# Shaping a Nanobody Against Ribosomal Protein L25

The surface this nanobody covers combines a helical stretch bearing two acidic side chains with a neighbouring loop that offers an aspartate, a methionine and a proline. Aromatic side chains lie alongside. It belongs to the 50S ribosomal protein L25 of an Alphaproteobacteria bacterium, and the sequence shown may be a single domain.

Target sequence: MSEIKFNSNLRENAGKGAARACRREGRIPAVIYGGKKDAVNISLHPVELEKALDLADFYKSVITVSVNGKNEKVICKDVQFHPVSDMPIHVDFLRK

Starting nanobody: QVQLVESGGGLVQAGGTLKLSCAASGSTSSIKAMAWYRQAPGKQRELVASIYRGGGTLYADSVKGRFTISKDNAENTLYLRMNSLKPEDTAVYYCKARRIERKEIDNYWGQGTQVTVSS

Predicted structure:
Amino acid sequence: MSEIKFNSNLRENAGKGAARACRREGRIPAVIYGGKKDAVNISLHPVELEKALDLADFYKSVITVSVNGKNEKVICKDVQFHPVSDMPIHVDFLRK
Amino acid sequence: QVQLVESGGGLVQAGGTLKLSCAASGSTSSIKAMAWYRQAPGKQRELVASIYRGGGTLYADSVKGRFTISKDNAENTLYLRMNSLKPEDTAVYYCKARRIERKEIDNYWGQGTQVTVSS
Repeated sequence: MSEIKFNSNLRENAGKGAARACRREGRIPAVIYGGKKDAVNISLHPVELEKALDLADFYKSVITVSVNGKNEKVICKDVQFHPVSDMPIHVDFLRK
Repeated sequence: QVQLVESGGGLVQAGGTLKLSCAASGSTSSIKAMAWYRQAPGKQRELVASIYRGGGTLYADSVKGRFTISKDNAENTLYLRMNSLKPEDTAVYYCKARRIERKEIDNYWGQGTQVTVSS
């Protein structure tokens, strides 16, 4: 039994343009929010996200996200899928 | 429900080519993505390649440039063309389908087909 872990990169730029640039680089934009802390914008590795989505309990699992070497415990609140391509385009994480 | 049946596995010498097939039946219109996984003896199952309903693809680094995932929507069939096979590609290859509805992920797996690559 293994826990779900994402290695992520901090995104300093936010907004629609930054999210589009992230996807053009082959990464998936995501946000970590809640826990009475400021939101953190990150990018995910697509192979890691695909493996996680293939787990039956993904939305119920506590997930570890590494941001600049520091671990955050989160749950996945939502994955946005492109309505035509069905590829994941954004992920929302809520701090646990 | 979705049923997946793999075929095309076998014994092949290193450097050879195989083409795996996976026939999907049942409620196939709701499938959002399909994938090939493999599991070598004593190892965990690993993602090989994925293809989305819209045609986008994703490959594990270990197979990039050698393997090609594709699908035939008219026949509901997923393919994996494997070129330049190496002994380390020896594994049971599994077809996998993902159905997603309102945060609910349903995963369907085939029975697997053995690929053995001899040196």

Numbering is sequential along each chain, not by an antibody scheme. All structures and outcomes here come from calculation, and none has been measured in the laboratory.

Initially, the binder's Tyr37, Lys96, Arg98 and Asn107 surround the target's helical Asp54, while its Lys32, Tyr52, Arg53 and Gly54 meet the target loop from Ser85 to Pro88. Each step makes substitutions in the binder, starting from the running best, and only an improvement is carried forward.

## Step 1: Leu58→Pro and Asn107→Thr

Predicted affinity is far lower with this pair. In CDR2, Leu58 lies against the target's Pro46, Val47 and Glu50, and in CDR3, Asn107 hydrogen-bonds to the backbone of the target's Asp54. The variant has no reliable pose. Proline may distort the binder's backbone, but either substitution could be responsible.

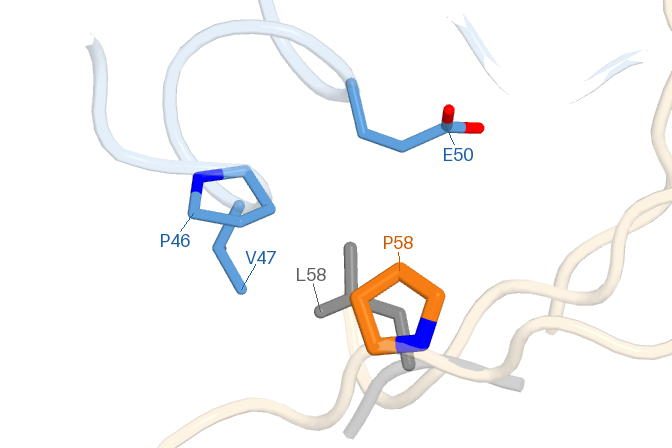
Leu58→Pro near the target's Pro46, Val47 and Glu50, with the old side chain gray, the new one orange and target residues blue. These views use one predicted model apiece and draw its polar contacts as dashes; the discussion ignores those that don't recur across predictions.

## Step 2: Tyr52→Lys and Tyr59→Ile

These substitutions are expected to hurt badly. The binder's Tyr52 hydrogen-bonds to the target's Glu50 and covers Met87 and Pro88, whereas the binder's Tyr59 only grazes the target's Val47. No dependable complex emerges. Position 52 is the likelier cause, since lysine lacks a flat face for those nonpolar neighbours.

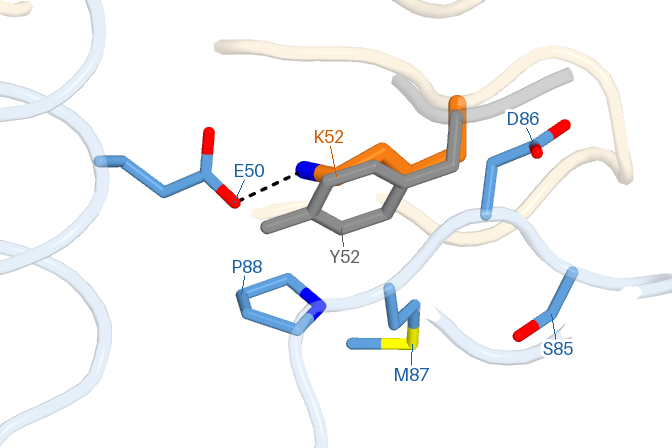
Tyr52→Lys beside the target's Glu50, Met87 and Pro88.

## Step 3: Tyr52→Arg and Gly54→Ser

The pair is predicted to be deleterious. It removes the same ring and alters the binder's Gly54, whose backbone hydrogen-bonds to that of the target's Ser85. Arginine could in principle pair with the target's Glu50, but the pose is too uncertain to show new contacts.

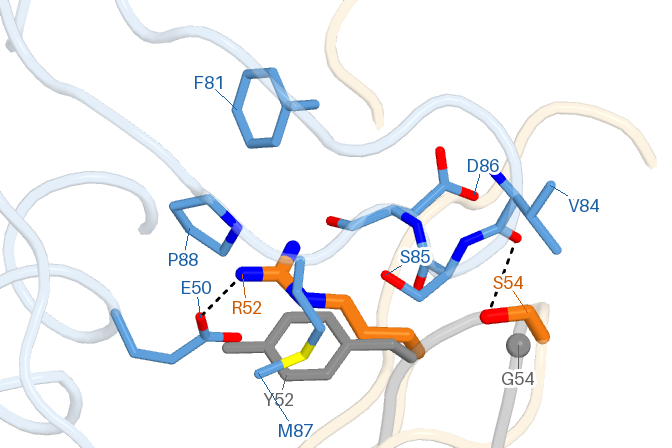
Tyr52→Arg and Gly54→Ser near the target's Glu50 and Ser85 to Pro88.

## Step 4: Ser50→Gly and Asn107→Tyr

Here predicted affinity is much lower. The binder's Ser50 only brushes the target's Glu50, while Asn107 sits directly against the target's Asp54. Tyrosine may be too bulky there, or glycine may loosen CDR2. Without a trustworthy pose, both remain possible.

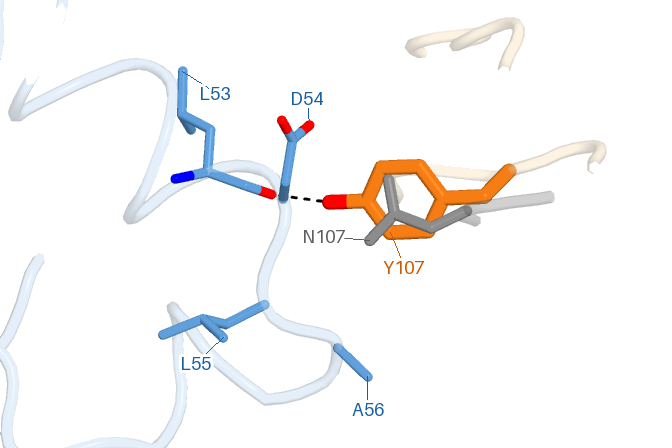
Asn107→Tyr beside the target's Leu53 to Ala56.

## Step 5: Tyr52→Trp and Gly56→Ala

This combination is predicted to be neutral. Trp52 loses the hydrogen bond to the target's Glu50 but still touches Glu50, Met87 and Pro88, and adds Asp86. The binder's Ala56 rests on Met87, which glycine hardly reached, and its Leu47 picks up the target's Val47. Extra packing may offset the lost bond. The starting design remains the running best.

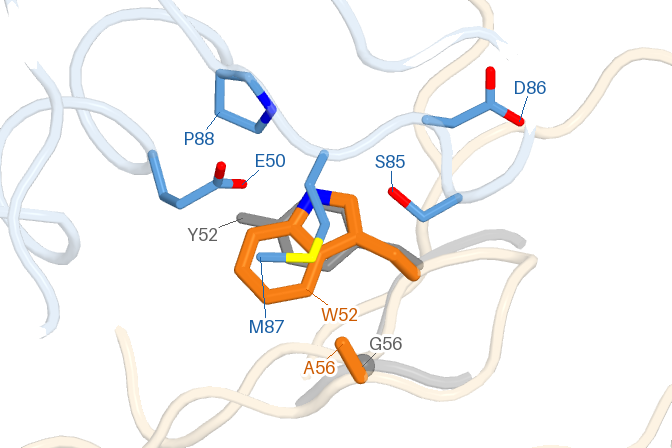
Tyr52→Trp and Gly56→Ala near the target's Glu50, Asp86, Met87 and Pro88.

## Step 6: Tyr52→Leu and Asn107→Ser

A large deleterious effect is predicted, and the binder cannot be placed with confidence. Leucine is nonpolar but may be too small to span the target's Glu50, Met87 and Pro88. Serine also shortens the side chain facing the target's Asp54, so the cause is unresolved.

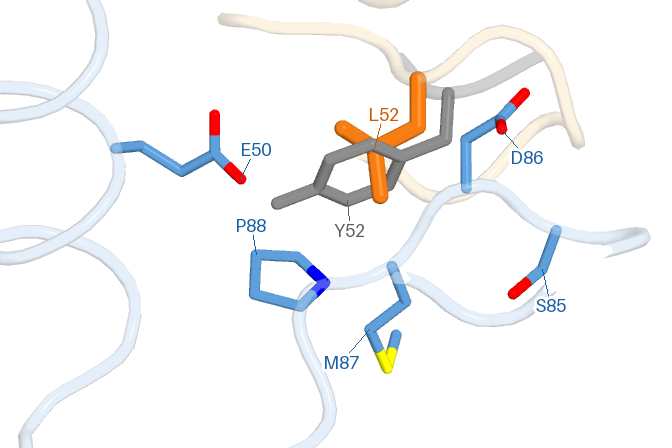
Tyr52→Leu beside the target's Glu50, Met87 and Pro88.

## Step 7: Arg53→Trp and Arg98→Phe

Together these are expected to hurt severely. The binder's Arg53 forms a salt bridge with the target's Asp86, and Arg98 forms them with Glu50 and Asp54. No credible pose results, plausibly because uncharged rings cannot replace those ion pairs.

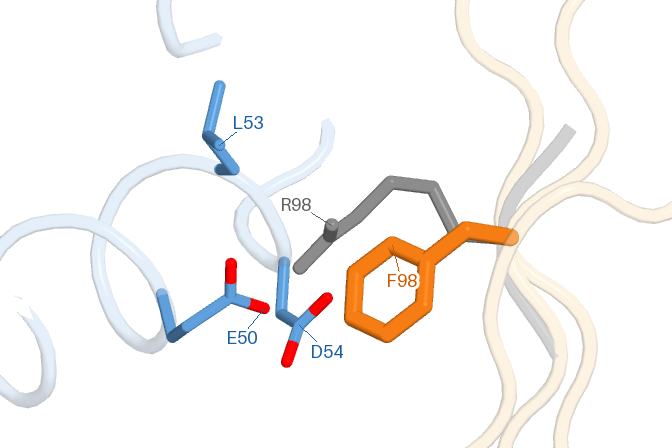
Arg98→Phe laid onto the earlier design's pose, with the target's Glu50, Leu53 and Asp54.

## Step 8: Tyr59→Ile and Lys96→His

Predicted affinity is about unchanged, so neither is kept. The binder's Ile59 makes no lasting contact, and His96 still touches the target's Asp54 but loses the salt bridge. The binder's Arg98 loses its hydrogen bond to the target's Glu50 backbone, and Ile105 leaves the target's Leu53. Lysine's charge appears dispensable, perhaps because Arg98 still pairs with Asp54.

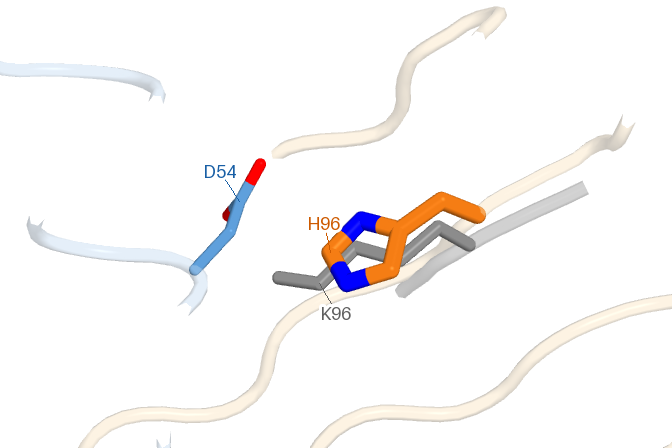
Lys96→His beside the target's Asp54.

## Step 9: Tyr59→Trp and Ile100→Trp

The two tryptophans are expected to help, and this design becomes the running best. Trp59, like tyrosine, scarcely reaches the target's Val47. In CDR3, Trp100 keeps isoleucine's contact with the target's Phe81 and extends to Asp86, making its broad ring the likelier contributor.

Other contacts shift too. The binder's Ser50 gains a hydrogen bond to the target's Glu50, Tyr52 trades packing against Glu50 for Asp86, and Gly54 loses its bond to the target's Ser85.

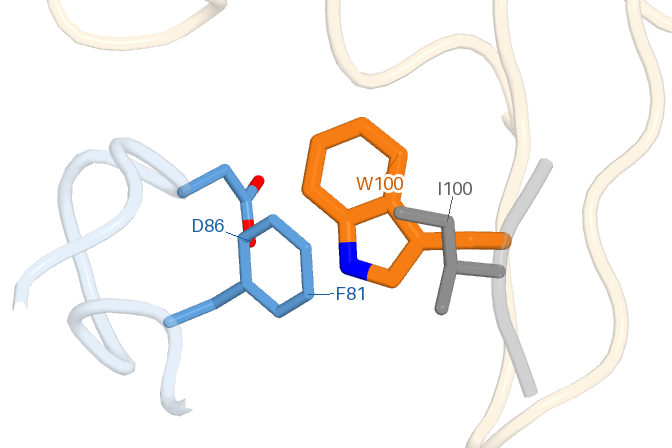
Ile100→Trp beside the target's Phe81 and Asp86.

## Step 10: Tyr52→Gly and Ile105→Val

Predicted affinity falls steeply. Glycine removes the entire side chain covering the target's Asp86, Met87 and Pro88, while valine trims one that now meets the target's Phe58 and Tyr59. Lost packing is a reasonable explanation, though the modelled complex is too doubtful to confirm it.

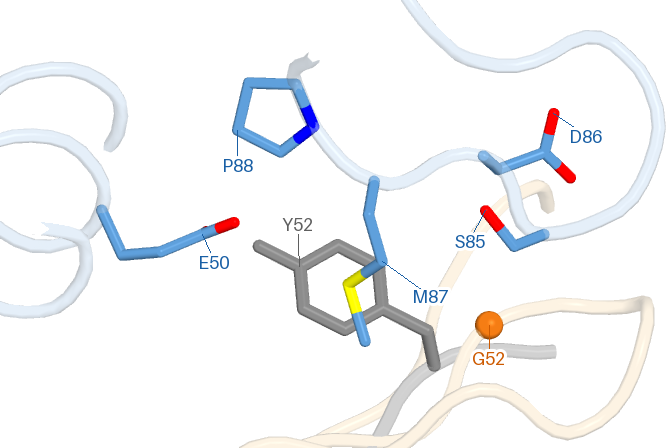
Tyr52→Gly near the target's Glu50, Asp86, Met87 and Pro88.

## Step 11: Gly56→Ser and Trp100→Ala

This pair is expected to hurt. Ser56 gains contact with the target's Met87, but Ala100 no longer holds Phe81 or Asp86. The binder's Arg98 and Asn107 also each lose a hydrogen bond to the target's backbone. The result suggests that position 100 needs enough bulk to reach its partners.

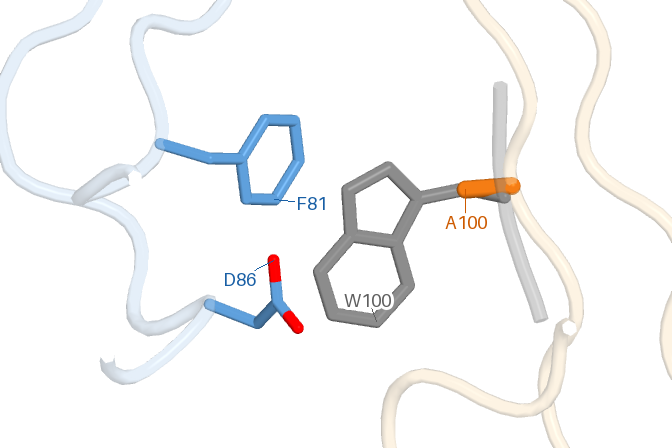
Trp100→Ala near the target's Phe81 and Asp86.

## Step 12: Tyr52→Trp and Asn107→Leu

Predicted affinity is higher, and both substitutions enter the running best. Trp52 retains the hydrogen bond to the target's Glu50 and lies against Glu50, Asp86, Met87 and Pro88. Leu107 gives up hydrogen bonds to the backbone of the target's Leu53 and Asp54, and instead nestles against Asp54, Leu55 and Ala56.

The binder's Gly54 regains its bond to the target's Ser85, while Ser50 and Arg98 lose hydrogen bonds to Glu50. Broader packing seems to outweigh the polar losses, although neither substitution can be credited separately.

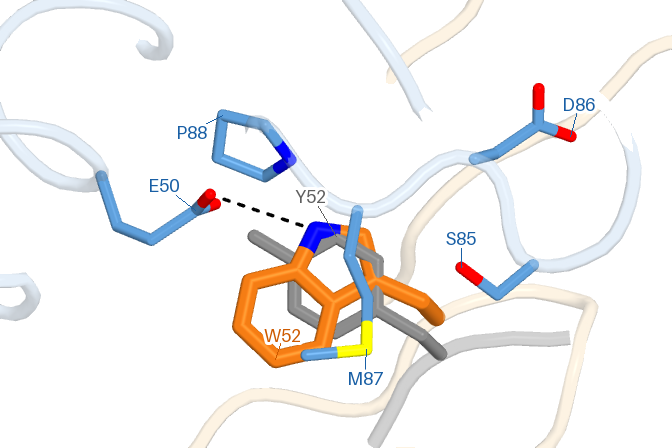
Tyr52→Trp beside the target's Glu50, Asp86, Met87 and Pro88.

## Step 13: Lys96→Thr and Arg98→Phe

These changes are predicted to be strongly deleterious, and no convincing pose is found. They remove both positive charges that pair with the target's Asp54, along with the salt bridge to Glu50. Since histidine was tolerated at 96 and both Phe98 variants fare poorly, Arg98 is probably the greater loss.

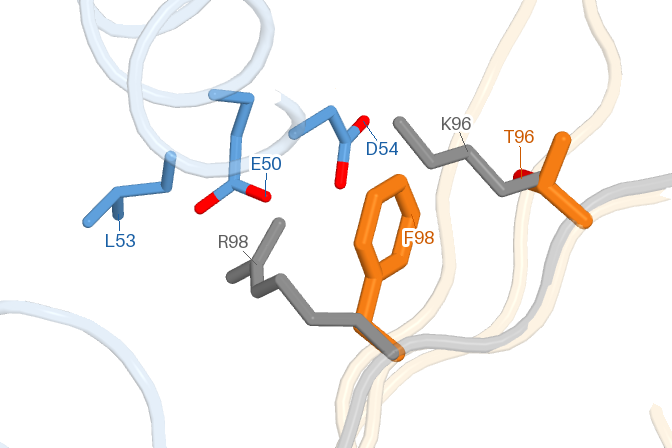
Lys96→Thr and Arg98→Phe laid onto the earlier design's pose, with the target's Glu50, Leu53 and Asp54.

## Step 14: Trp59→Tyr

Restoring tyrosine is predicted to be beneficial and gives a new running best. Either ring merely skims the target's Val47, so contacts do not explain the gain. The result does support position 100 as the source of the improvement in step 9.

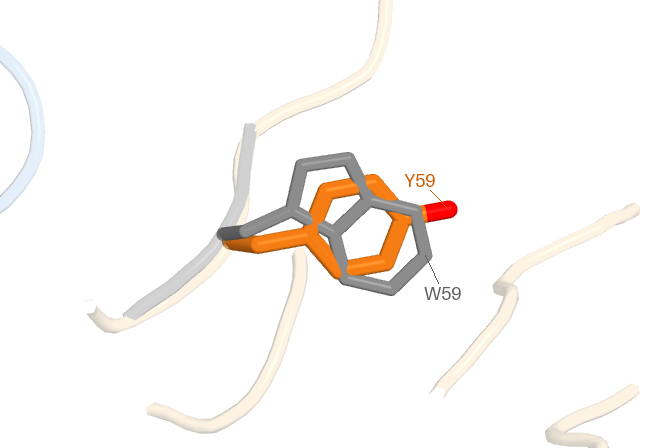
Trp59→Tyr, with no target residue close enough to be drawn.

## Step 15: Ile105→Tyr

With this single substitution, predicted affinity is far lower. The binder's Ile105 touches the target's Ala56 and Tyr59. Tyrosine keeps the latter contact and adds a hydrogen bond to the target's Leu53 backbone, but loses Ala56. The site may suit a compact nonpolar side chain better than a long ring.

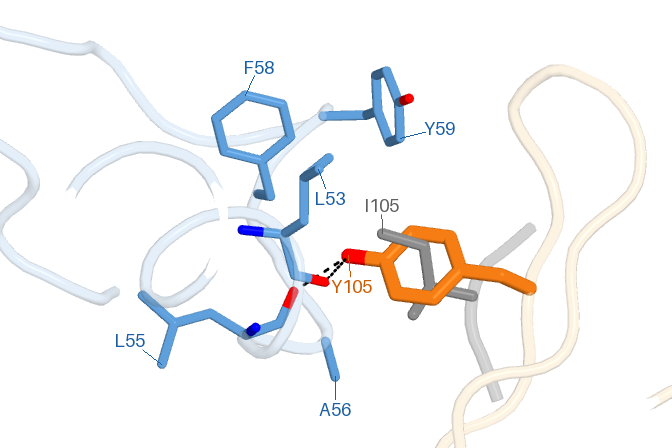
Ile105→Tyr among the target's Leu53, Ala56, Phe58 and Tyr59.

## Step 16: Lys32→Gln and Leu58→Arg

The pair is expected to hurt greatly, and the binder's placement becomes uncertain. In CDR1, glutamine removes a positive charge beside the target's Asp86. Arginine puts a charge where leucine covered the target's nonpolar Pro46 and Val47. Either could be costly.

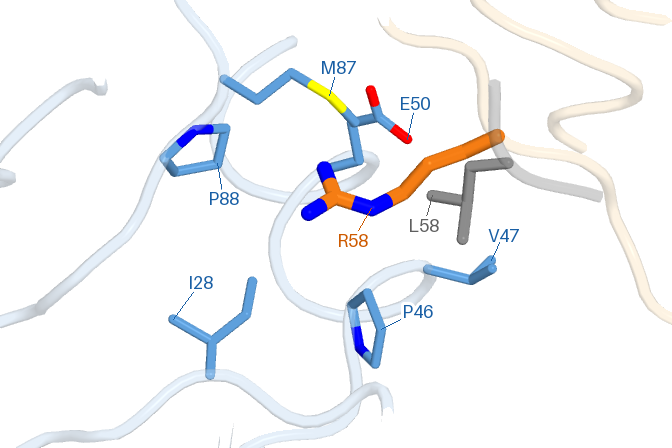
Leu58→Arg near the target's Pro46, Val47 and Glu50.

## What this target wants

The best design overall comes from step 14 and carries Tyr52→Trp, Ile100→Trp and Asn107→Leu. Its predicted affinity is far higher than the starting design's, and its interface is modelled with confidence.

Final nanobody: QVQLVESGGGLVQAGGTLKLSCAASGSTSSIKAMAWYRQAPGKQRELVASIWRGGGTLYADSVKGRFTISKDNAENTLYLRMNSLKPEDTAVYYCKARRWERKEIDLYWGQGTQVTVSS

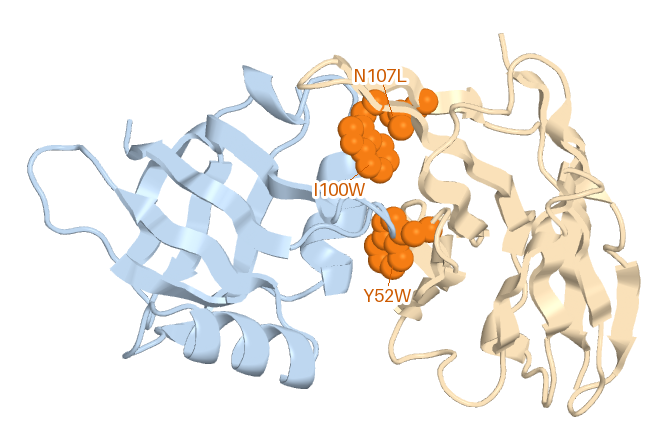
The final complex, with the target pale blue, the binder pale orange and side chains that differ from the start as orange spheres.

The predictions favor broad packing around a set of salt bridges. Binder position 52 suits a large aromatic ring spanning the target's Glu50, Met87 and Pro88, and position 100 suits tryptophan against Phe81 and Asp86. Aliphatic side chains fit at 58 over the target's Pro46 and Val47, at 105 against Ala56 and Tyr59, and at 107 along Asp54 to Ala56.

The favored designs also keep the binder's Arg98 paired with the target's Glu50 and Asp54, and Arg53 with Asp86. The binder's Tyr37 and Lys96 support the Asp54 contact, though histidine appears tolerable at 96.

The predictions argue against nonaromatic residues at 52, alanine at 100, replacing Leu58 or Arg98, tyrosine at 105 and tryptophan at 59. Only the last two are tested in isolation, so the other cautions are inferred from paired substitutions.